Mutations at the interface of a minibinder with a DUF6966 protein

The binder covered a surface of loops and neighboring helices on a DUF6966 domain-containing protein from Enterobacterales. The loops offered glycines, exposed backbone groups and hydrophobic side chains, while the helices added a more polar face with several aspartates.

Target sequence: MKEEIKKLMMKIIVLLAESDEALWVNRFEWLNYCIDTHYDDALYEIKQLFGSANSFNDLILHRNGYMLKKENDELSSLQDELYSLLKKEIANRNAICGKNDI

Starting sequence of the 85-residue minibinder: LQRLIRDFLEAAREKALRAVNYTDKAEEALDRLLPKVTEIFLIAISNFSGEEKERLTKEFEKQKKEARKNIKKEIREKQREKRAQ

Modelled complex:
Amino acid sequence: MKEEIKKLMMKIIVLLAESDEALWVNRFEWLNYCIDTHYDDALYEIKQLFGSANSFNDLILHRNGYMLKKENDELSSLQDELYSLLKKEIANRNAICGKNDI
Amino acid sequence: LQRLIRDFLEAAREKALRAVNYTDKAEEALDRLLPKVTEIFLIAISNFSGEEKERLTKEFEKQKKEARKNIKKEIREKQREKRAQ
Repeated sequence: MKEEIKKLMMKIIVLLAESDEALWVNRFEWLNYCIDTHYDDALYEIKQLFGSANSFNDLILHRNGYMLKKENDELSSLQDELYSLLKKEIANRNAICGKNDI
Repeated sequence: LQRLIRDFLEAAREKALRAVNYTDKAEEALDRLLPKVTEIFLIAISNFSGEEKERLTKEFEKQKKEARKNIKKEIREKQREKRAQ
């Protein structure tokens, strides 16, 4: 569901901003904007952030060596929830749209 | 001391085990995460004396080596459980 995915994206953006992760904030703000303009491409791009080298999953929030435990726990929960929704929505859209064109 | 080191290694463990949900390469994710928590640990102890810093770094590396072995075993177990579902 598009609106549910956007809500999770905004929660992540707020958390990253509160944790001084400006580059990731910019990346997620751009991707959240792309949800409204190029939805299927945006879904795929967001999912590609998971599991690769220098991926979103590798992000550990800290301030100058001080581990931000609460924020890391919340980030992990939001990451799990977002990934689950992305998987579901991409599968649903592939089944409905049959996007094998190019 | 032990709690300090454990908190850093536990953060890597939790993220690596969660990576099983995202990728078949969760062991590679662990091998990326352990250097990251090592860097953060070194920042955290940066104001200690040189002798204390060296002792803490040595203990961290010892525990990291053992944690890596145990976490990889947990990852493989989780991957097998997922396949067997």

At the start, the binder's first helix placed F8 against target M67, R18 in a salt bridge with target D80, and Y22 among target F50, N57 and Y83. On its second helix, R32 paired with target D58, while I40, I43 and A44 lay along the target loop running from I60 to M67.

All structures and outcomes here were computed by prediction, and none was measured in an experiment. Each trial was compared with the working design, the best sequence up to that point. All mutations were in the binder, and target residues are marked as such.

Trial 1 combined F8H and A19F in the first helix with I40L and I43R in the second, and was computed to be favorable. H8 stayed against target M67, and its polar ring added a hydrogen bond to the backbone of target G65. F19 reached target G51, N57 and D58, where alanine had made no steady contact, while L40 and R43 kept their predecessors' partners. Binder L4 and A44 also engaged target Y66. No mutation could be credited alone, and all four entered the working design.

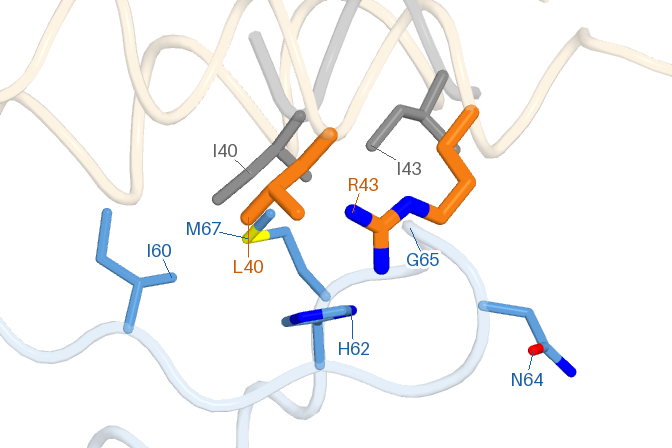
I40L and I43R beside target I60, H62, N64, G65 and M67, with old side chains gray, new ones orange and target residues blue. Only one of the repeated predictions is pictured each time, with dashes for its possible hydrogen bonds; the text goes by what most predictions agree on, which may be fewer bonds.

In trial 2, A11E and Q63R were together computed to be favorable. On the first helix, the longer E11 kept alanine's contact with target M67 and extended to the polar target N72. Position 63, in the third helix, had no steady contact before or after, making A11E the likelier contributor, though it was not tested alone. Both mutations were carried forward.

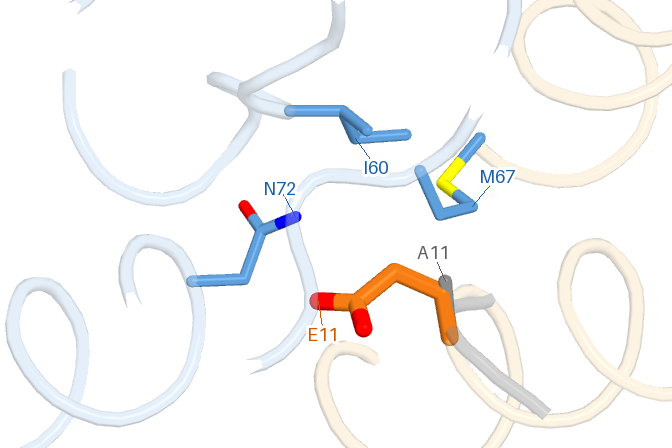
A11E with target I60, M67 and N72.

Trial 3 paired Y22L with L40F, a change computed to be strongly unfavorable. L22 still touched target N57 and Y83 but, lacking tyrosine's ring and hydroxyl, lost the packing against target F50 and the hydrogen bonding to target D80. F40 retained all of leucine's partners. This pointed to position 22, without excluding a cost from the bulkier F40. Neither mutation was kept.

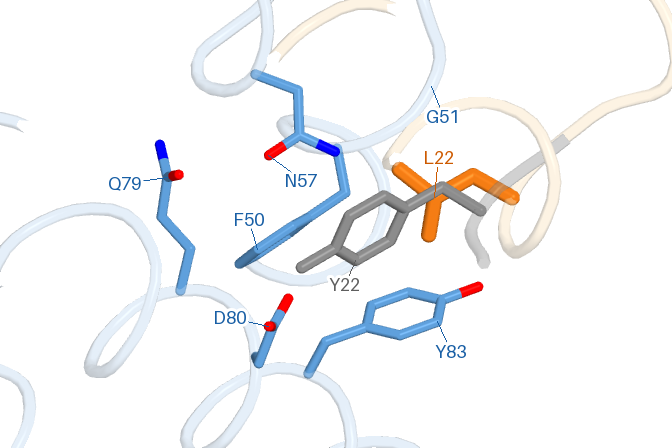
Y22L among target F50, N57, D80 and Y83.

Trial 4 introduced L4W, F19S, L40H and A44Y, which were computed to be unfavorable by a wide margin. H40 kept target H62 but gave up target I60, G65 and M67, and the small S19 only grazed target N57. W4 exchanged packing on target Y66 for a hydrogen bond to the target G65 backbone. Y44 lost target G65 and binder R43 left the loop, suggesting that larger side chains had disturbed a close fit. The set was discarded.

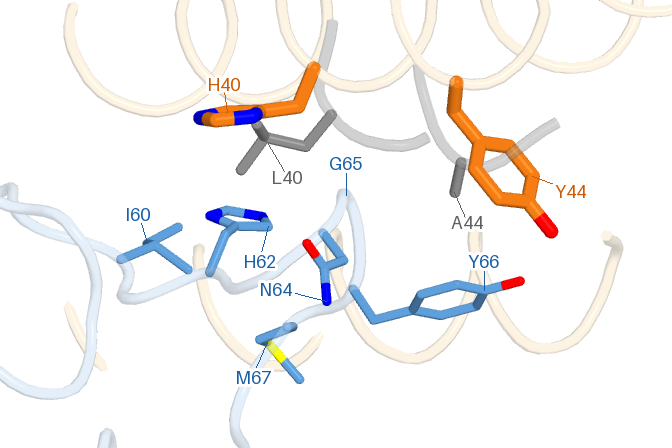
L40H and A44Y along target I60, H62 and N64 to M67.

For trial 5, E11N, E14M, L40R and R43K were computed to be strongly unfavorable and were dropped. The variant could not be placed reliably on the target, so its contacts were unknown. Putting a charged arginine where L40 had met the hydrophobic target I60 and M67 was one plausible cause.

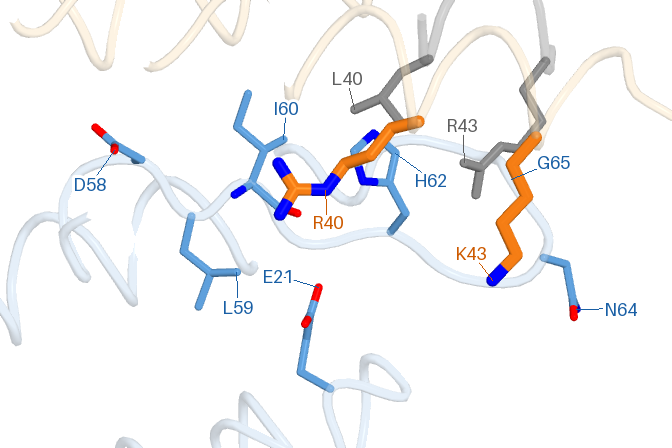
L40R and R43K with target residues including I60, H62, N64 and G65.

Trial 6 tested F19A, D31E and K36I, and the computed effect was strongly unfavorable. Previously, F19 had rested on target G51, N57 and D58, and K36 in the second helix had hydrogen-bonded to the target D58 backbone, which an isoleucine side chain cannot do. D31 had lacked a steady partner. No dependable complex emerged to distinguish these changes, and the working design stood.

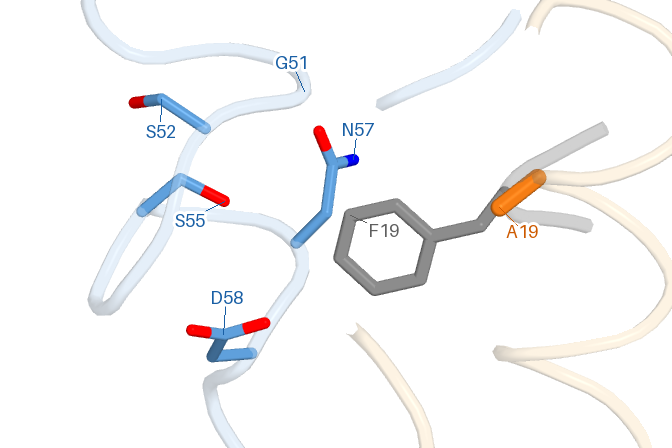
F19A overlaid on the earlier design's pose, near target G51, N57 and D58.

With E14Q and A44V, trial 7 was computed to be about neutral. Removing the charge at position 14 ended both a salt bridge with target K69 and a close approach to the like-charged target D73, effects that may have offset each other. V44 still lay against target G65 and Y66, though without the backbone hydrogen bond to the latter. The pair was not adopted.

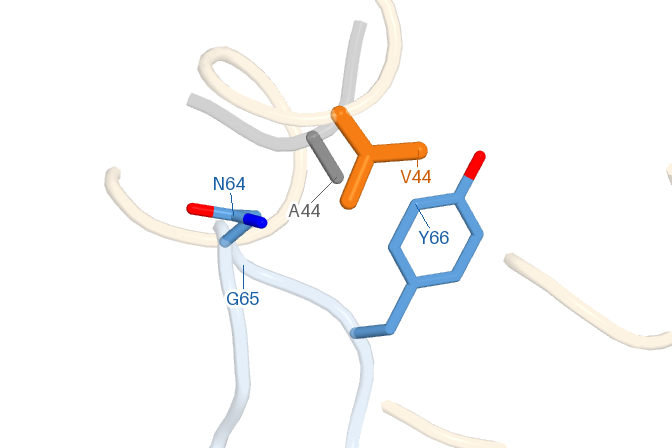
A44V beside target N64, G65 and Y66.

L40N and R43L, in trial 8, left the computed outcome essentially unchanged. N40 lost target I60 but stayed against target H62, G65 and M67, and its new hydrogen bond to the histidine may have compensated. L43 covered target N64 and G65 as arginine had, suggesting that charge was dispensable there. The working design retained L40 and R43.

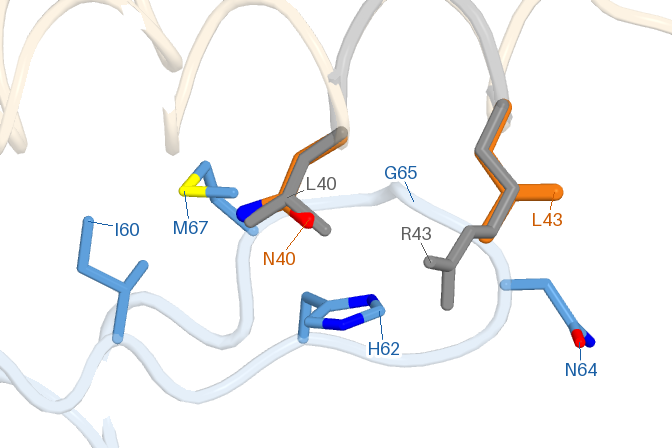
L40N and R43L with target I60, H62, N64, G65 and M67.

Trial 9 brought together F19Y, R32V and R43Y and was computed to be highly unfavorable, with no trustworthy binding arrangement. R32 had formed a salt bridge with target D58, hydrogen-bonded to the target S52 backbone and leaned on target A53. A short, nonpolar valine could not supply those polar interactions, although either new tyrosine might also have contributed. None of the three was kept.

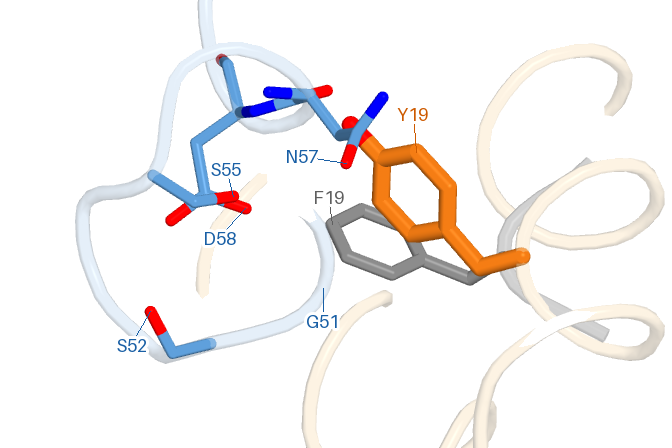
F19Y superimposed on the earlier design's pose, with target G51, N57 and D58.

In trial 10, E14Y, R18S, R32K and A44F were computed to be strongly unfavorable and were set aside. The binder's placement was uncertain, so only the old contacts offered clues. Serine could not replace the R18 salt bridge to target D80, and lysine kept the charge of R32 without its branched hydrogen-bonding group. Phenylalanine also added bulk where A44 had sat against target G65 and Y66.

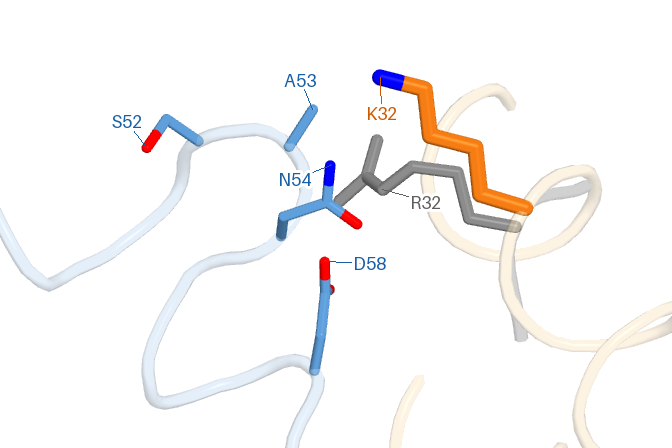
R32K laid onto the earlier design's pose, near target S52, A53, N54 and D58.

Trial 11, comprising F19S, R32M and R43N, gave a large unfavorable change in the computation and no reliable model of the complex. Methionine preserved much of arginine's length at position 32 but none of the charge that had complemented target D58. That was a possible explanation, though the smaller side chains at positions 19 and 43 could not be ruled out. The working design was unchanged.

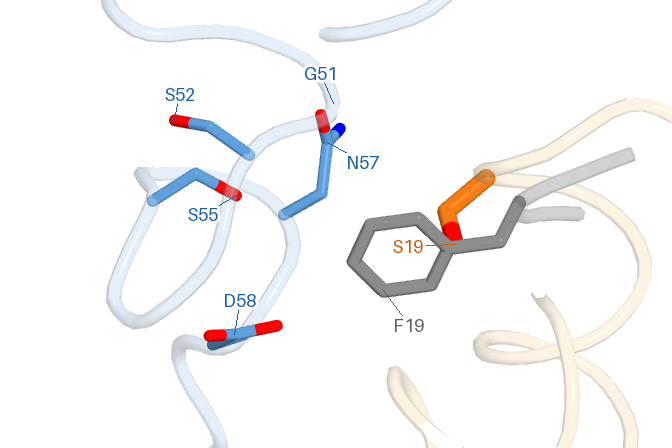
F19S overlaid on the earlier design's pose, beside target G51, N57 and D58.

Trial 12 made the mutations L1S, D7E and F19A and was computed to be favorable. The binder's terminal position 1 had no steady contact in either form, and E7 in the first helix brushed target M67 just as aspartate had. A19 gave up the ring's packing on target G51, N57 and D58. These contacts did not explain the gain, but the result showed that F19 was dispensable here and shifted suspicion in trial 6 toward K36I or D31E. All three mutations joined the working design.

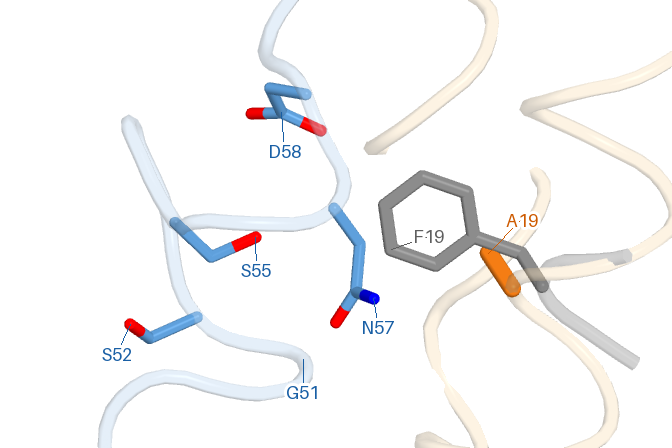
F19A with target G51, S52, S55, N57 and D58.

R18D and L40S followed in trial 13 and were computed to be strongly unfavorable. D18 put a negative charge beside target D80, replacing a salt bridge with likely repulsion. S40 hydrogen-bonded to target H62 but, unlike the earlier asparagine, did not hold target G65 and M67. Binder L4 and H8 also lost contacts with that loop. Both mutations were rejected.

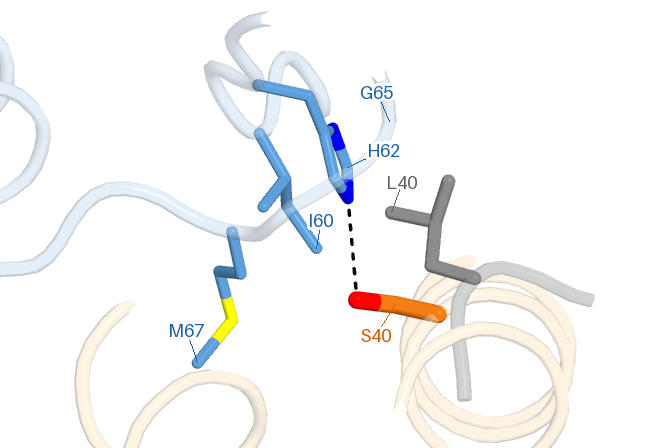
L40S near target I60, H62, G65 and M67.

For L4I, H8I and F48Y in trial 14, the computed result was unfavorable by a large margin. I4 no longer rested on target Y66, and Y48, in a binder loop, lost a marginal contact with the same residue. I8 could not hydrogen-bond to target G65 and scarcely reached target M67. Binder L40 and R43 lost packing too, consistent with a general loosening along the target loop. The variant was not retained.

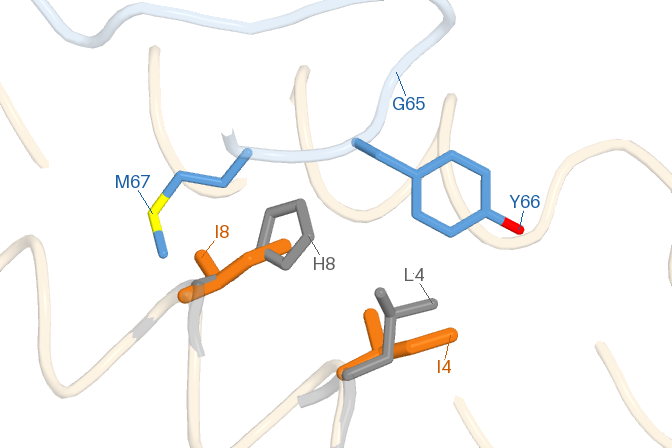
H8I and L4I beside target G65, Y66 and M67.

Trial 15 combined E11K, Y22W, L40V and R43Q, which were computed to be unfavorable and were not carried forward. W22 preserved aromatic packing against target F50, N57 and Y83 but lacked the hydrogen bond to target D80. The shorter V40 lost target I60 and M67, and Q43 only skimmed the loop, while K11 gained target I60. Keeping a ring at position 22 may explain why the setback was smaller than in trial 3.

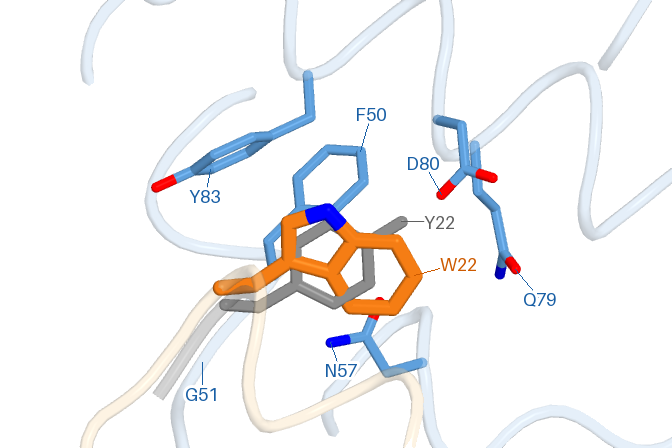
Y22W among target F50, N57, Q79, D80 and Y83.

In trial 16, E11R and R43I were computed to make little difference. R11 kept target M67 and N72, reached target I60 and formed a salt bridge with target D73, while I43 preserved the packing on target N64 and G65. Binder K15, however, stopped packing against target L59. The added contacts brought no net benefit, and the working design stayed as it was.

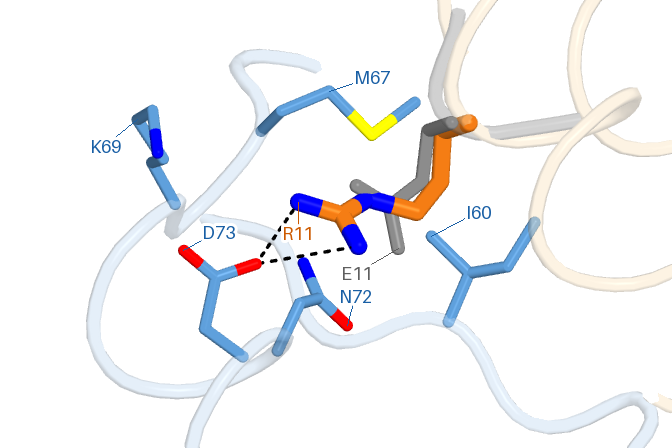
E11R with target I60, M67, K69, N72 and D73.

Trial 17 joined Y22N to V37L and was computed to be strongly unfavorable. N22 hydrogen-bonded to target N57 and touched target Y83, but lost target F50 and D80, much as leucine had. On the second helix, L37 packed more fully against target I60 and M67 than valine did. Loss of the tyrosine therefore seemed the likelier cause, and the pair was dropped.

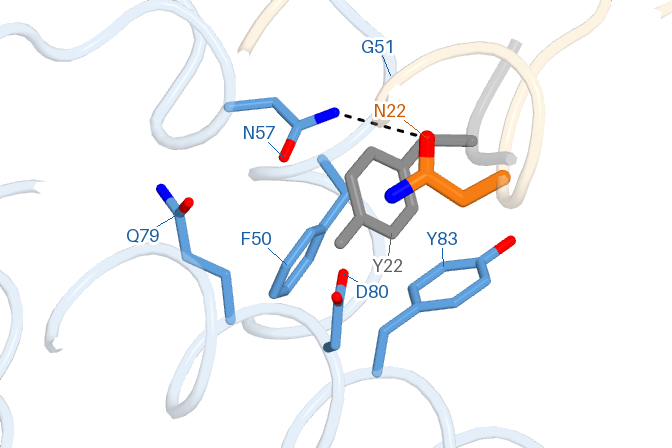
Y22N beside target F50, N57, D80 and Y83.

R18V and V37I, in trial 18, were computed to be highly unfavorable, and the binder's position could not be established. Valine removed the charge with which R18 had paired with target D80. V37I was a modest enlargement at a site in light contact with target I60 and M67, so position 18 was the more probable source. Neither was adopted.

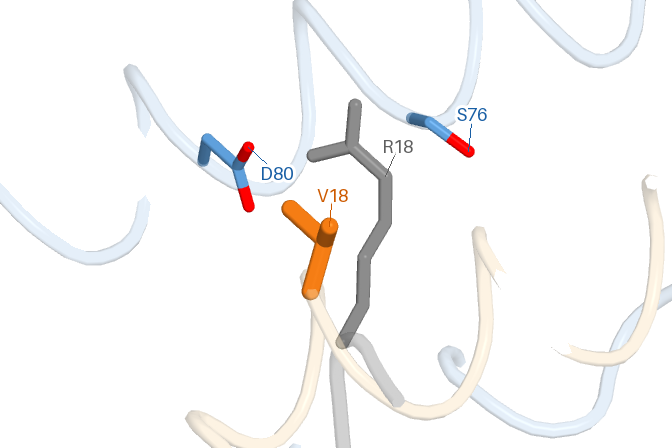
R18V laid onto the earlier design's pose, with target S76 and D80.

The best design overall came from trial 12. It was computed to be far more favorable than the start and had a confidently predicted interface. It carried L1S, D7E, F8H, A11E, I40L, I43R and Q63R, with position 19 back at alanine.

Final sequence: SQRLIREHLEEAREKALRAVNYTDKAEEALDRLLPKVTELFLRAISNFSGEEKERLTKEFEKRKKEARKNIKKEIREKQREKRAQ

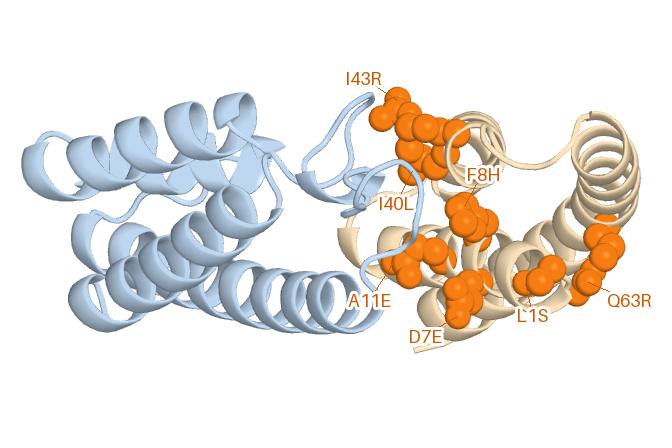
The whole final complex, with the target pale blue, the binder pale orange and side chains that differ from the start as orange spheres.

The predictions favored a binder that met target D80 and D58 with arginines at positions 18 and 32. They also favored tyrosine at 22, with its ring against target F50, N57 and Y83 and a hydrogen bond to target D80. Every variant replacing one of these was unfavorable, although each carried other mutations. Along the target loop, the preferred arrangement had leucine at 4 on target Y66, histidine at 8 bonded to the target G65 backbone, a small residue at 44, and a medium-sized side chain at 40 that reached target M67, with leucine retained and asparagine tolerated. Binder K15 and L33 also covered target I60 but were never varied.

Positions 11 and 43 accepted quite different side chains, and position 19 needed no ring. On the evidence of these combined mutations, the predictions argued against an acid at 18, loss of the positive charge at 32, a nonaromatic residue at 22, a very small or charged residue at 40, and an aromatic ring at 44.